Scientist: How does an antibody grip a mostly helical surface where acidic and basic side chains sit side by side, with only a little hydrophobic area between them? A charge that suits one residue may repel its neighbor. The target is a NIF system FeS cluster assembly NifU N-terminal domain-containing protein from candidate-phyla bacteria.

Its sequence, possibly a single domain, is: MKKEEIKKFLIKIQKEQHKIIDKFNISIEGSVCDTSSKFKDVISFYILNENGIIKDISGKCGPCDPYAYITINILSKILKGLKLKDIRLDNDEIYKRFVRELGTEMDDDMRFHFETILKIVQEKVTS

The starting antibody Fv is: VH: EVKLVESGGDLVKPGGSLKLSCAASGFKFSVRWMSWVRQTPDKRLEWVATINQDGSDTYYPDSVKGRFTISRDNAKNTLYLQIDSLKSEDTAIYFCARGLSYSVMDYWGQGTSVTVSS VL: DIVMTQSPATLSVTPGDRVSLSCRASQTIRDYLHWYQQKSHESPRLLIKFADMLQSGIPSRFSGSGSGSDFTLSINSVEPEDVGVYYCQNSYNGILTFGGGTKLEIK

This is the structural model for those sequences.
Amino acid sequence: MKKEEIKKFLIKIQKEQHKIIDKFNISIEGSVCDTSSKFKDVISFYILNENGIIKDISGKCGPCDPYAYITINILSKILKGLKLKDIRLDNDEIYKRFVRELGTEMDDDMRFHFETILKIVQEKVTS
Amino acid sequence: EVKLVESGGDLVKPGGSLKLSCAASGFKFSVRWMSWVRQTPDKRLEWVATINQDGSDTYYPDSVKGRFTISRDNAKNTLYLQIDSLKSEDTAIYFCARGLSYSVMDYWGQGTSVTVSS
Amino acid sequence: DIVMTQSPATLSVTPGDRVSLSCRASQTIRDYLHWYQQKSHESPRLLIKFADMLQSGIPSRFSGSGSGSDFTLSINSVEPEDVGVYYCQNSYNGILTFGGGTKLEIK
Repeated sequence: MKKEEIKKFLIKIQKEQHKIIDKFNISIEGSVCDTSSKFKDVISFYILNENGIIKDISGKCGPCDPYAYITINILSKILKGLKLKDIRLDNDEIYKRFVRELGTEMDDDMRFHFETILKIVQEKVTS
Repeated sequence: EVKLVESGGDLVKPGGSLKLSCAASGFKFSVRWMSWVRQTPDKRLEWVATINQDGSDTYYPDSVKGRFTISRDNAKNTLYLQIDSLKSEDTAIYFCARGLSYSVMDYWGQGTSVTVSS
Repeated sequence: DIVMTQSPATLSVTPGDRVSLSCRASQTIRDYLHWYQQKSHESPRLLIKFADMLQSGIPSRFSGSGSGSDFTLSINSVEPEDVGVYYCQNSYNGILTFGGGTKLEIK
């Protein structure tokens, strides 16, 4: 992604008012450590699971680099409505939804954050 | 420039073993799913193994399960395929392939040839 | 395993023709169908992913359609460099299977 595409996406995300959901029964916390960065990005997800389906989800990241922030916001949008088991098993569907929401193919930095953050969610989600 | 260079293909006897390598460059290897796909002499393509980013998950079709082992060394940017108990039906060109996702391969190497013959 | 059947086996065309290549799955695979091109003495190249998504860098004359079990790759004006074998690939349920290929030739 070019710098201007990142900037446009960040402005879009801020307009959409990304708040932590009021009701949730799954809480996920992890960290992202890029070898090119001296700082760990702490990330969180809050999920309302009803009968194995993600009824609602929000993510939190702060302070974070732009790629982590974009990744968390897109994942919060696209994982809503999926079955919890499908998060671990249906990597192709998640990839497809992510690229469609991003509006462009991922560069290496976006892909690092996408793959790392998704794996944190996948590992912490119980069947 | 993305490059995937396979090596280690050889002429081997049935029951033998072989280890294939794939050297990757021009992209961030450690964030990509990687696969091996083979092309048999009749030009059919067959998926044989997939590995996730850190090597924690591996996947195989039933036809090679127990005989094939995919692995990776992210410090060396190298993908491996260990092939044991070689059979004549394993004769093929073996391609290393980079994943867009688990199952969609957006870049393929040039392949390395394995021939199993008595 | 899901069997992928491609037809025709060989298609001979004139440059400029509009052509369609068929791929059928033995059961529904939703849109988890991908298309590759393999030219003589080359490795496969991704053309279309998830039935209808054009891969970056692929000419717009290529398009894909279909869902469920019946899929089509279309070339709206064939060029001489399009000669090669076209493979469809299923990825439904995490098992990857390929069709037998369609060979595209220039008359």

Colleague: All structures and binding effects here are computed, and none has been tested by experiment. I call antibody residues heavy or light, numbered sequentially along each chain. Residues with neither label belong to the target.

Scientist: What does light Tyr32Lys do?

Colleague: It scores above the starting design. In CDR-L1, the tyrosine hydrogen-bonds to target Asp90 and Glu93, and lysine forms salt bridges with both. In this background, that pairing probably outweighs having the target's positive Lys96 nearby. The mutation enters the parent sequence, on which each new step builds.

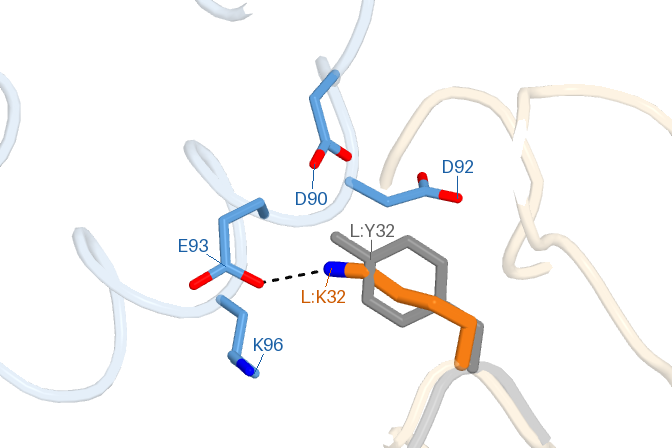
Light Tyr32Lys is shown with the old side chain gray, the new one orange, and target Asp90, Asp92, Glu93 and Lys96 blue. Each close-up shows one of several predicted models, with close polar atoms joined by dashes; the discussion ignores those that don't recur across predictions.

Scientist: And heavy Lys28Thr, in CDR-H1?

Colleague: That is predicted to be harmful, so lysine stays. Threonine keeps the backbone hydrogen bond to target Asp108 and adds another hydrogen bond, but gives up lysine's packing there. Heavy Val31 also loses contact with Arg111, and heavy Ser56 its bond to Lys119. The new bond apparently cannot repay those losses.

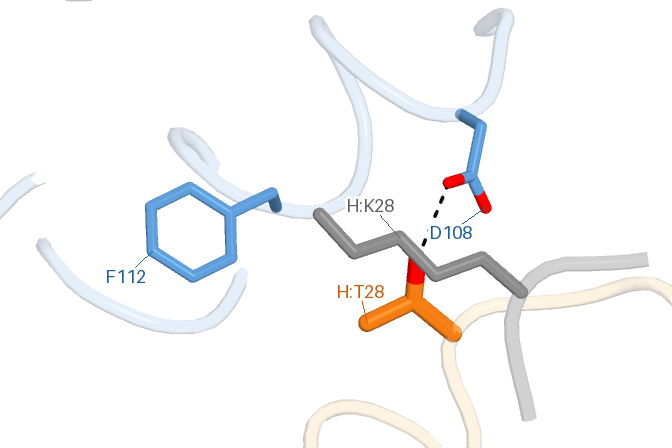
Heavy Lys28Thr is shown beside target Asp108 and Phe112.

Scientist: What about heavy Lys28Arg together with heavy Phe27Val?

Colleague: The pair scores below the parent sequence and is dropped. Arginine lies against target Asp108 and Phe112 and forms a salt bridge with Asp109, but the backbone bond to Asp108 disappears. Heavy position 27 only grazes Asp108 either way. Packing is also lost between heavy Trp33 and Asn91, and between heavy Ser101 and Asp92. Either mutation could be responsible.

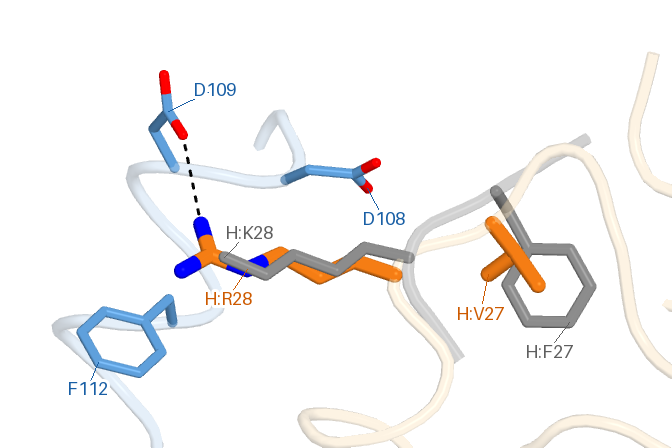
Heavy Lys28Arg and Phe27Val appear with target Asp108, Asp109 and Phe112.

Scientist: How do heavy Arg32Lys and heavy Leu100Gly fare?

Colleague: They score far below the parent sequence, and neither is kept. Lysine leaves a positive charge near target Arg111 while losing arginine's packing against it. Glycine, in CDR-H3, makes backbone hydrogen bonds to Tyr95 and Arg111, but has no side chain to cover the Tyr95 ring as leucine does. Lost packing at both sites plausibly contributes.

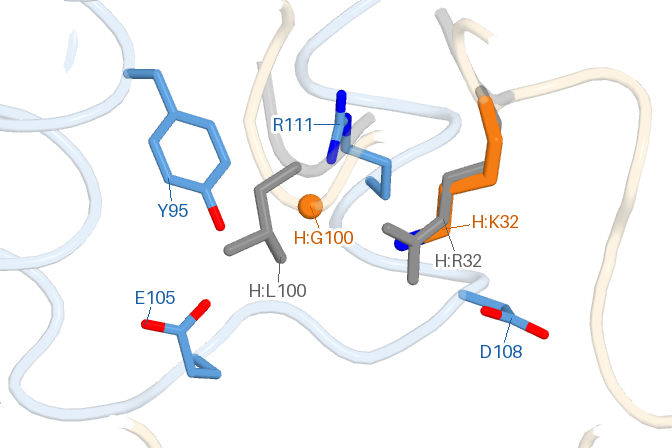
Heavy Leu100Gly and Arg32Lys appear with target Tyr95, Glu105, Asp108 and Arg111.

Scientist: What happens with light Asp31Gly?

Colleague: It is predicted to be very harmful, so aspartate remains. Although close to the target's acidic Glu93, aspartate forms a salt bridge with Lys96. Glycine makes no lasting contact, and neighboring light Lys32 loses its bridge to Glu93. The aspartate may therefore both pair a charge and steady the loop.

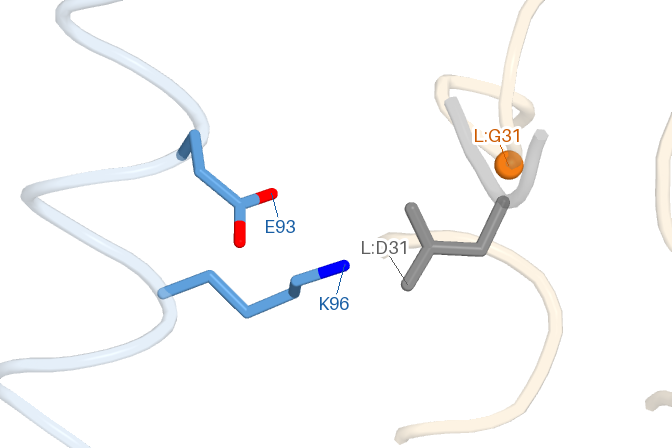
Light Asp31Gly is shown near target Glu93 and Lys96.

Scientist: Suppose the step combines heavy Ser103Leu and light Lys32Asn.

Colleague: That scores far below the parent sequence and is discarded. The serine hydrogen-bonds to target Asp92 through backbone and side chain, whereas leucine merely brushes it. Asparagine gives up the salt bridges to Asp90 and Glu93. Heavy Tyr102 gains contacts with Asn91 and Glu115, but stripping polar partners from the acidic patch probably costs more.

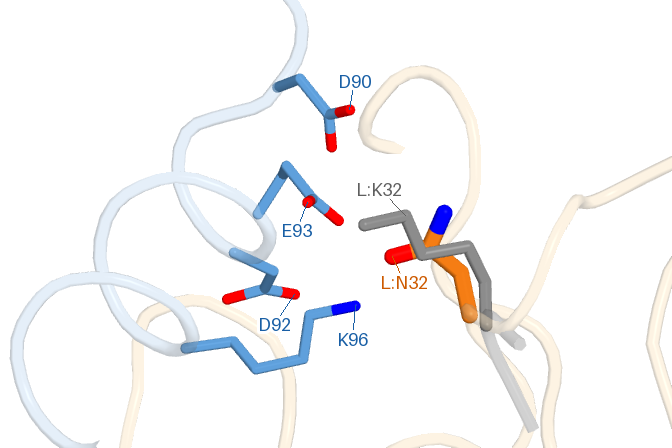
Light Lys32Asn appears with target Asp90, Asp92, Glu93 and Lys96.

Scientist: And heavy Val31Asp with light Asp52Gly?

Colleague: Together they are predicted to be very harmful, and the parent sequence stands. The new aspartate still rests against target Arg111 and Phe112, but places a charge beside an aromatic ring. In CDR-L2, glycine removes a salt bridge to Arg100. Both are plausible costs, and this step cannot separate them.

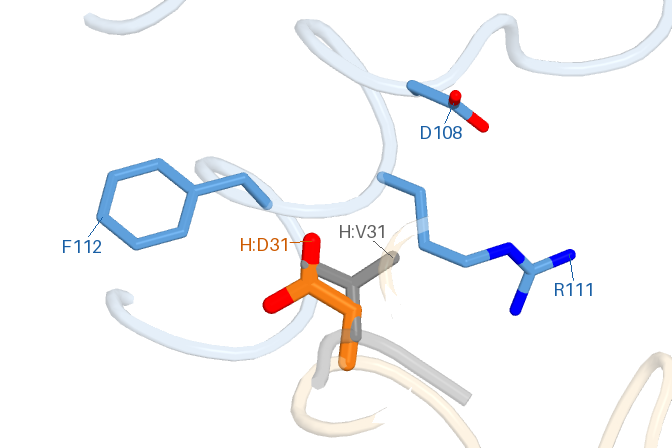
Heavy Val31Asp is shown with target Asp108, Arg111 and Phe112.

Scientist: What does heavy Tyr102Pro do to CDR-H3?

Colleague: It is predicted to be helpful and is carried forward. Tyrosine offers a backbone hydrogen bond to target Asp92. Proline loses that bond but nestles against Asn91 and Asp92. Its compact ring may fit better here, and may also stiffen the loop in a useful shape.

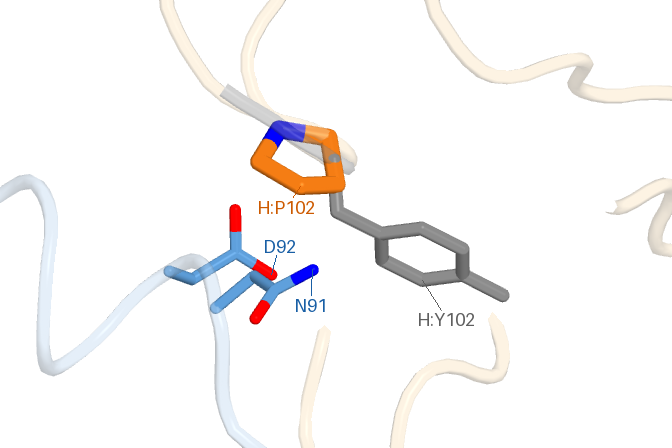
Heavy Tyr102Pro appears beside target Asn91 and Asp92.

Scientist: How about heavy Arg32Tyr plus heavy Gln53Leu?

Colleague: This pair scores above the parent sequence, and both join it. Tyrosine removes the positive charge next to target Arg111, keeps the packing there, and adds packing and a hydrogen bond to Asp108. In CDR-H2, leucine still touches Glu115 but loses glutamine's hydrogen bond. Heavy Trp33 now bonds to Glu115, and light Lys49 to Tyr95. Relief of repulsion is a reasonable explanation, though neither mutation is seen alone.

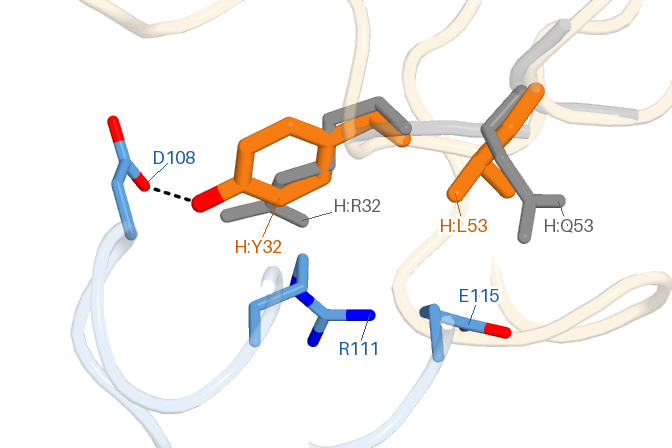
Heavy Arg32Tyr and Gln53Leu appear with target Asp108, Arg111 and Glu115.

Scientist: What follows from heavy Pro102Val and light Lys32Ser?

Colleague: They score below the parent sequence and are set aside. Valine only skims target Asn91 and Asp92, where proline sits snugly. Serine, short and neutral, replaces lysine's salt bridges with no stable contact. Either retreat from this patch could explain the decline.

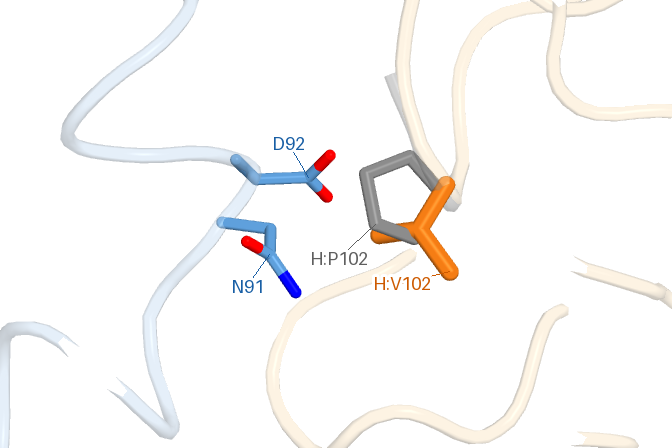
Heavy Pro102Val is shown near target Asn91 and Asp92.

Scientist: And heavy Gly99Glu with heavy Ser101His?

Colleague: That combination is predicted to be very harmful and is not kept. Glutamate hardly reaches target Arg88 or Arg111, adding little over glycine. Histidine lies against Tyr95 and Val99 and bonds to Glu105, but abandons serine's hold on Asp92. Heavy Ser103 also loses its bonds to Asp92, and heavy Leu100 its packing against Tyr95, suggesting that the larger side chains displace the loop.

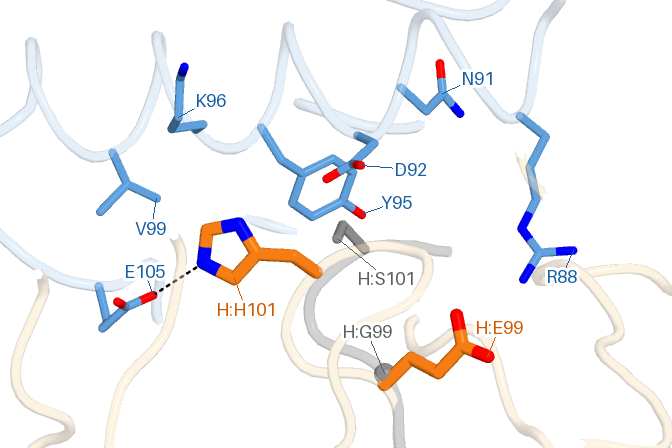
Heavy Ser101His and Gly99Glu appear with target residues including Arg88, Asp92, Tyr95, Val99 and Glu105.

Scientist: What about heavy Gly99Pro alone?

Colleague: It scores below the parent sequence, so glycine stays. Both residues make only marginal contact with target Arg111, so direct contacts do not explain this. Heavy Trp33 loses its packing against Asn91, and light Lys49 its bond to Tyr95, perhaps through a change in backbone shape.

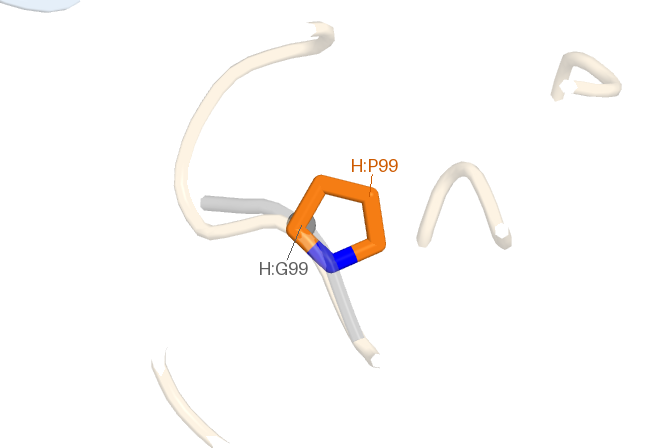
Heavy Gly99Pro is shown with no target residue close enough to draw.

Scientist: What if light Lys32Tyr restores the original residue?

Colleague: The reversal is predicted to be harmless, scoring about level, and the parent sequence keeps lysine. Hydrogen bonds replace the salt bridges to target Asp90 and Glu93, the like charge near Lys96 goes, and light Met53 loses contact with Lys96. Lysine's earlier advantage seems to depend on the surrounding sequence.

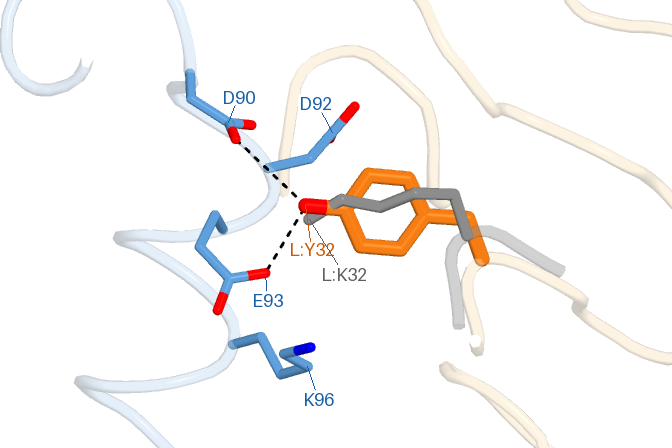
Light Lys32Tyr appears with target Asp90, Asp92, Glu93 and Lys96.

Scientist: And heavy Val31Ile?

Colleague: It scores about the same as the parent sequence, which retains valine. Isoleucine keeps the packing against target Arg111 and Phe112 and extends it to Asp108. Losses elsewhere may cancel that gain, including heavy Trp33's bond to Glu115 and light Lys32's bridge to Asp90.

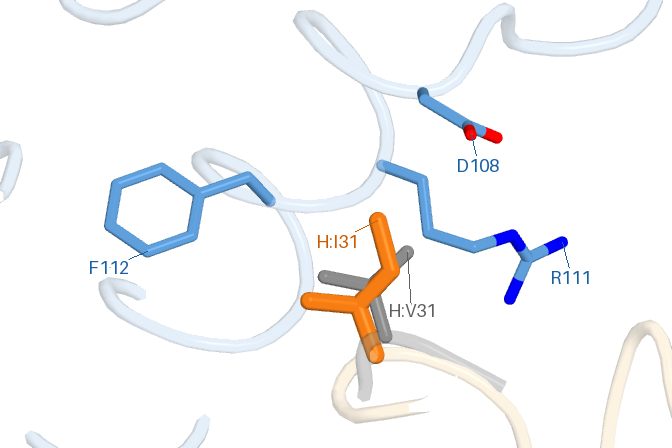
Heavy Val31Ile is shown beside target Asp108, Arg111 and Phe112.

Scientist: Which design comes out best overall?

Colleague: The one carrying light Tyr32Lys with heavy Arg32Tyr, Gln53Leu and Tyr102Pro. It scores far above the start, and its interface is predicted with confidence.

Its sequence is: VH: EVKLVESGGDLVKPGGSLKLSCAASGFKFSVYWMSWVRQTPDKRLEWVATINLDGSDTYYPDSVKGRFTISRDNAKNTLYLQIDSLKSEDTAIYFCARGLSPSVMDYWGQGTSVTVSS VL: DIVMTQSPATLSVTPGDRVSLSCRASQTIRDKLHWYQQKSHESPRLLIKFADMLQSGIPSRFSGSGSGSDFTLSINSVEPEDVGVYYCQNSYNGILTFGGGTKLEIK

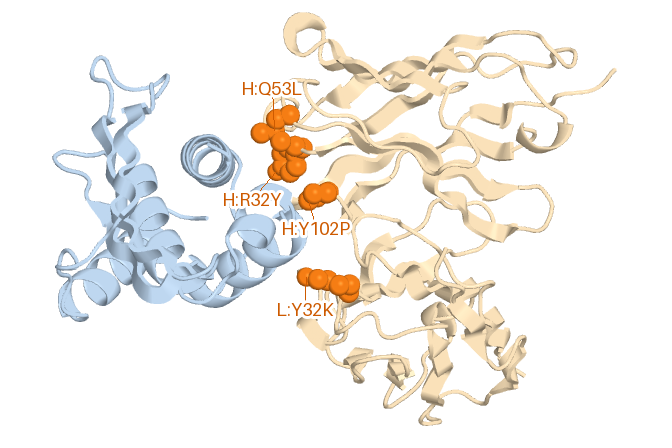
The whole final complex shows the target in pale blue and the antibody in pale orange, with side chains that differ from the start as orange spheres.

Scientist: So what does this target want from a binder?

Colleague: The predictions favor a CDR-H3 fitted closely around target Asn91, Asp92 and Tyr95: glycine at heavy 99, hydrophobic leucine at 100, small hydrogen-bonding serines at 101 and 103, and proline at 102. Around target Asp108, Arg111 and Phe112, they favor lysine at heavy 28, valine or isoleucine at heavy 31, and neutral, aromatic tyrosine at heavy 32, seen only alongside heavy Leu53 against Glu115.

The light chain supplies matching charges, with its Asp31 facing target Lys96, its Asp52 facing Arg100, and its Lys49 facing Glu105. Light 32 does best with a long polar side chain, lysine or tyrosine, reaching Asp90 and Glu93.

The predictions argue against replacing contact residues with glycine, crowding CDR-H3, or trading established packing for an extra polar bond, though much of that evidence comes from paired mutations.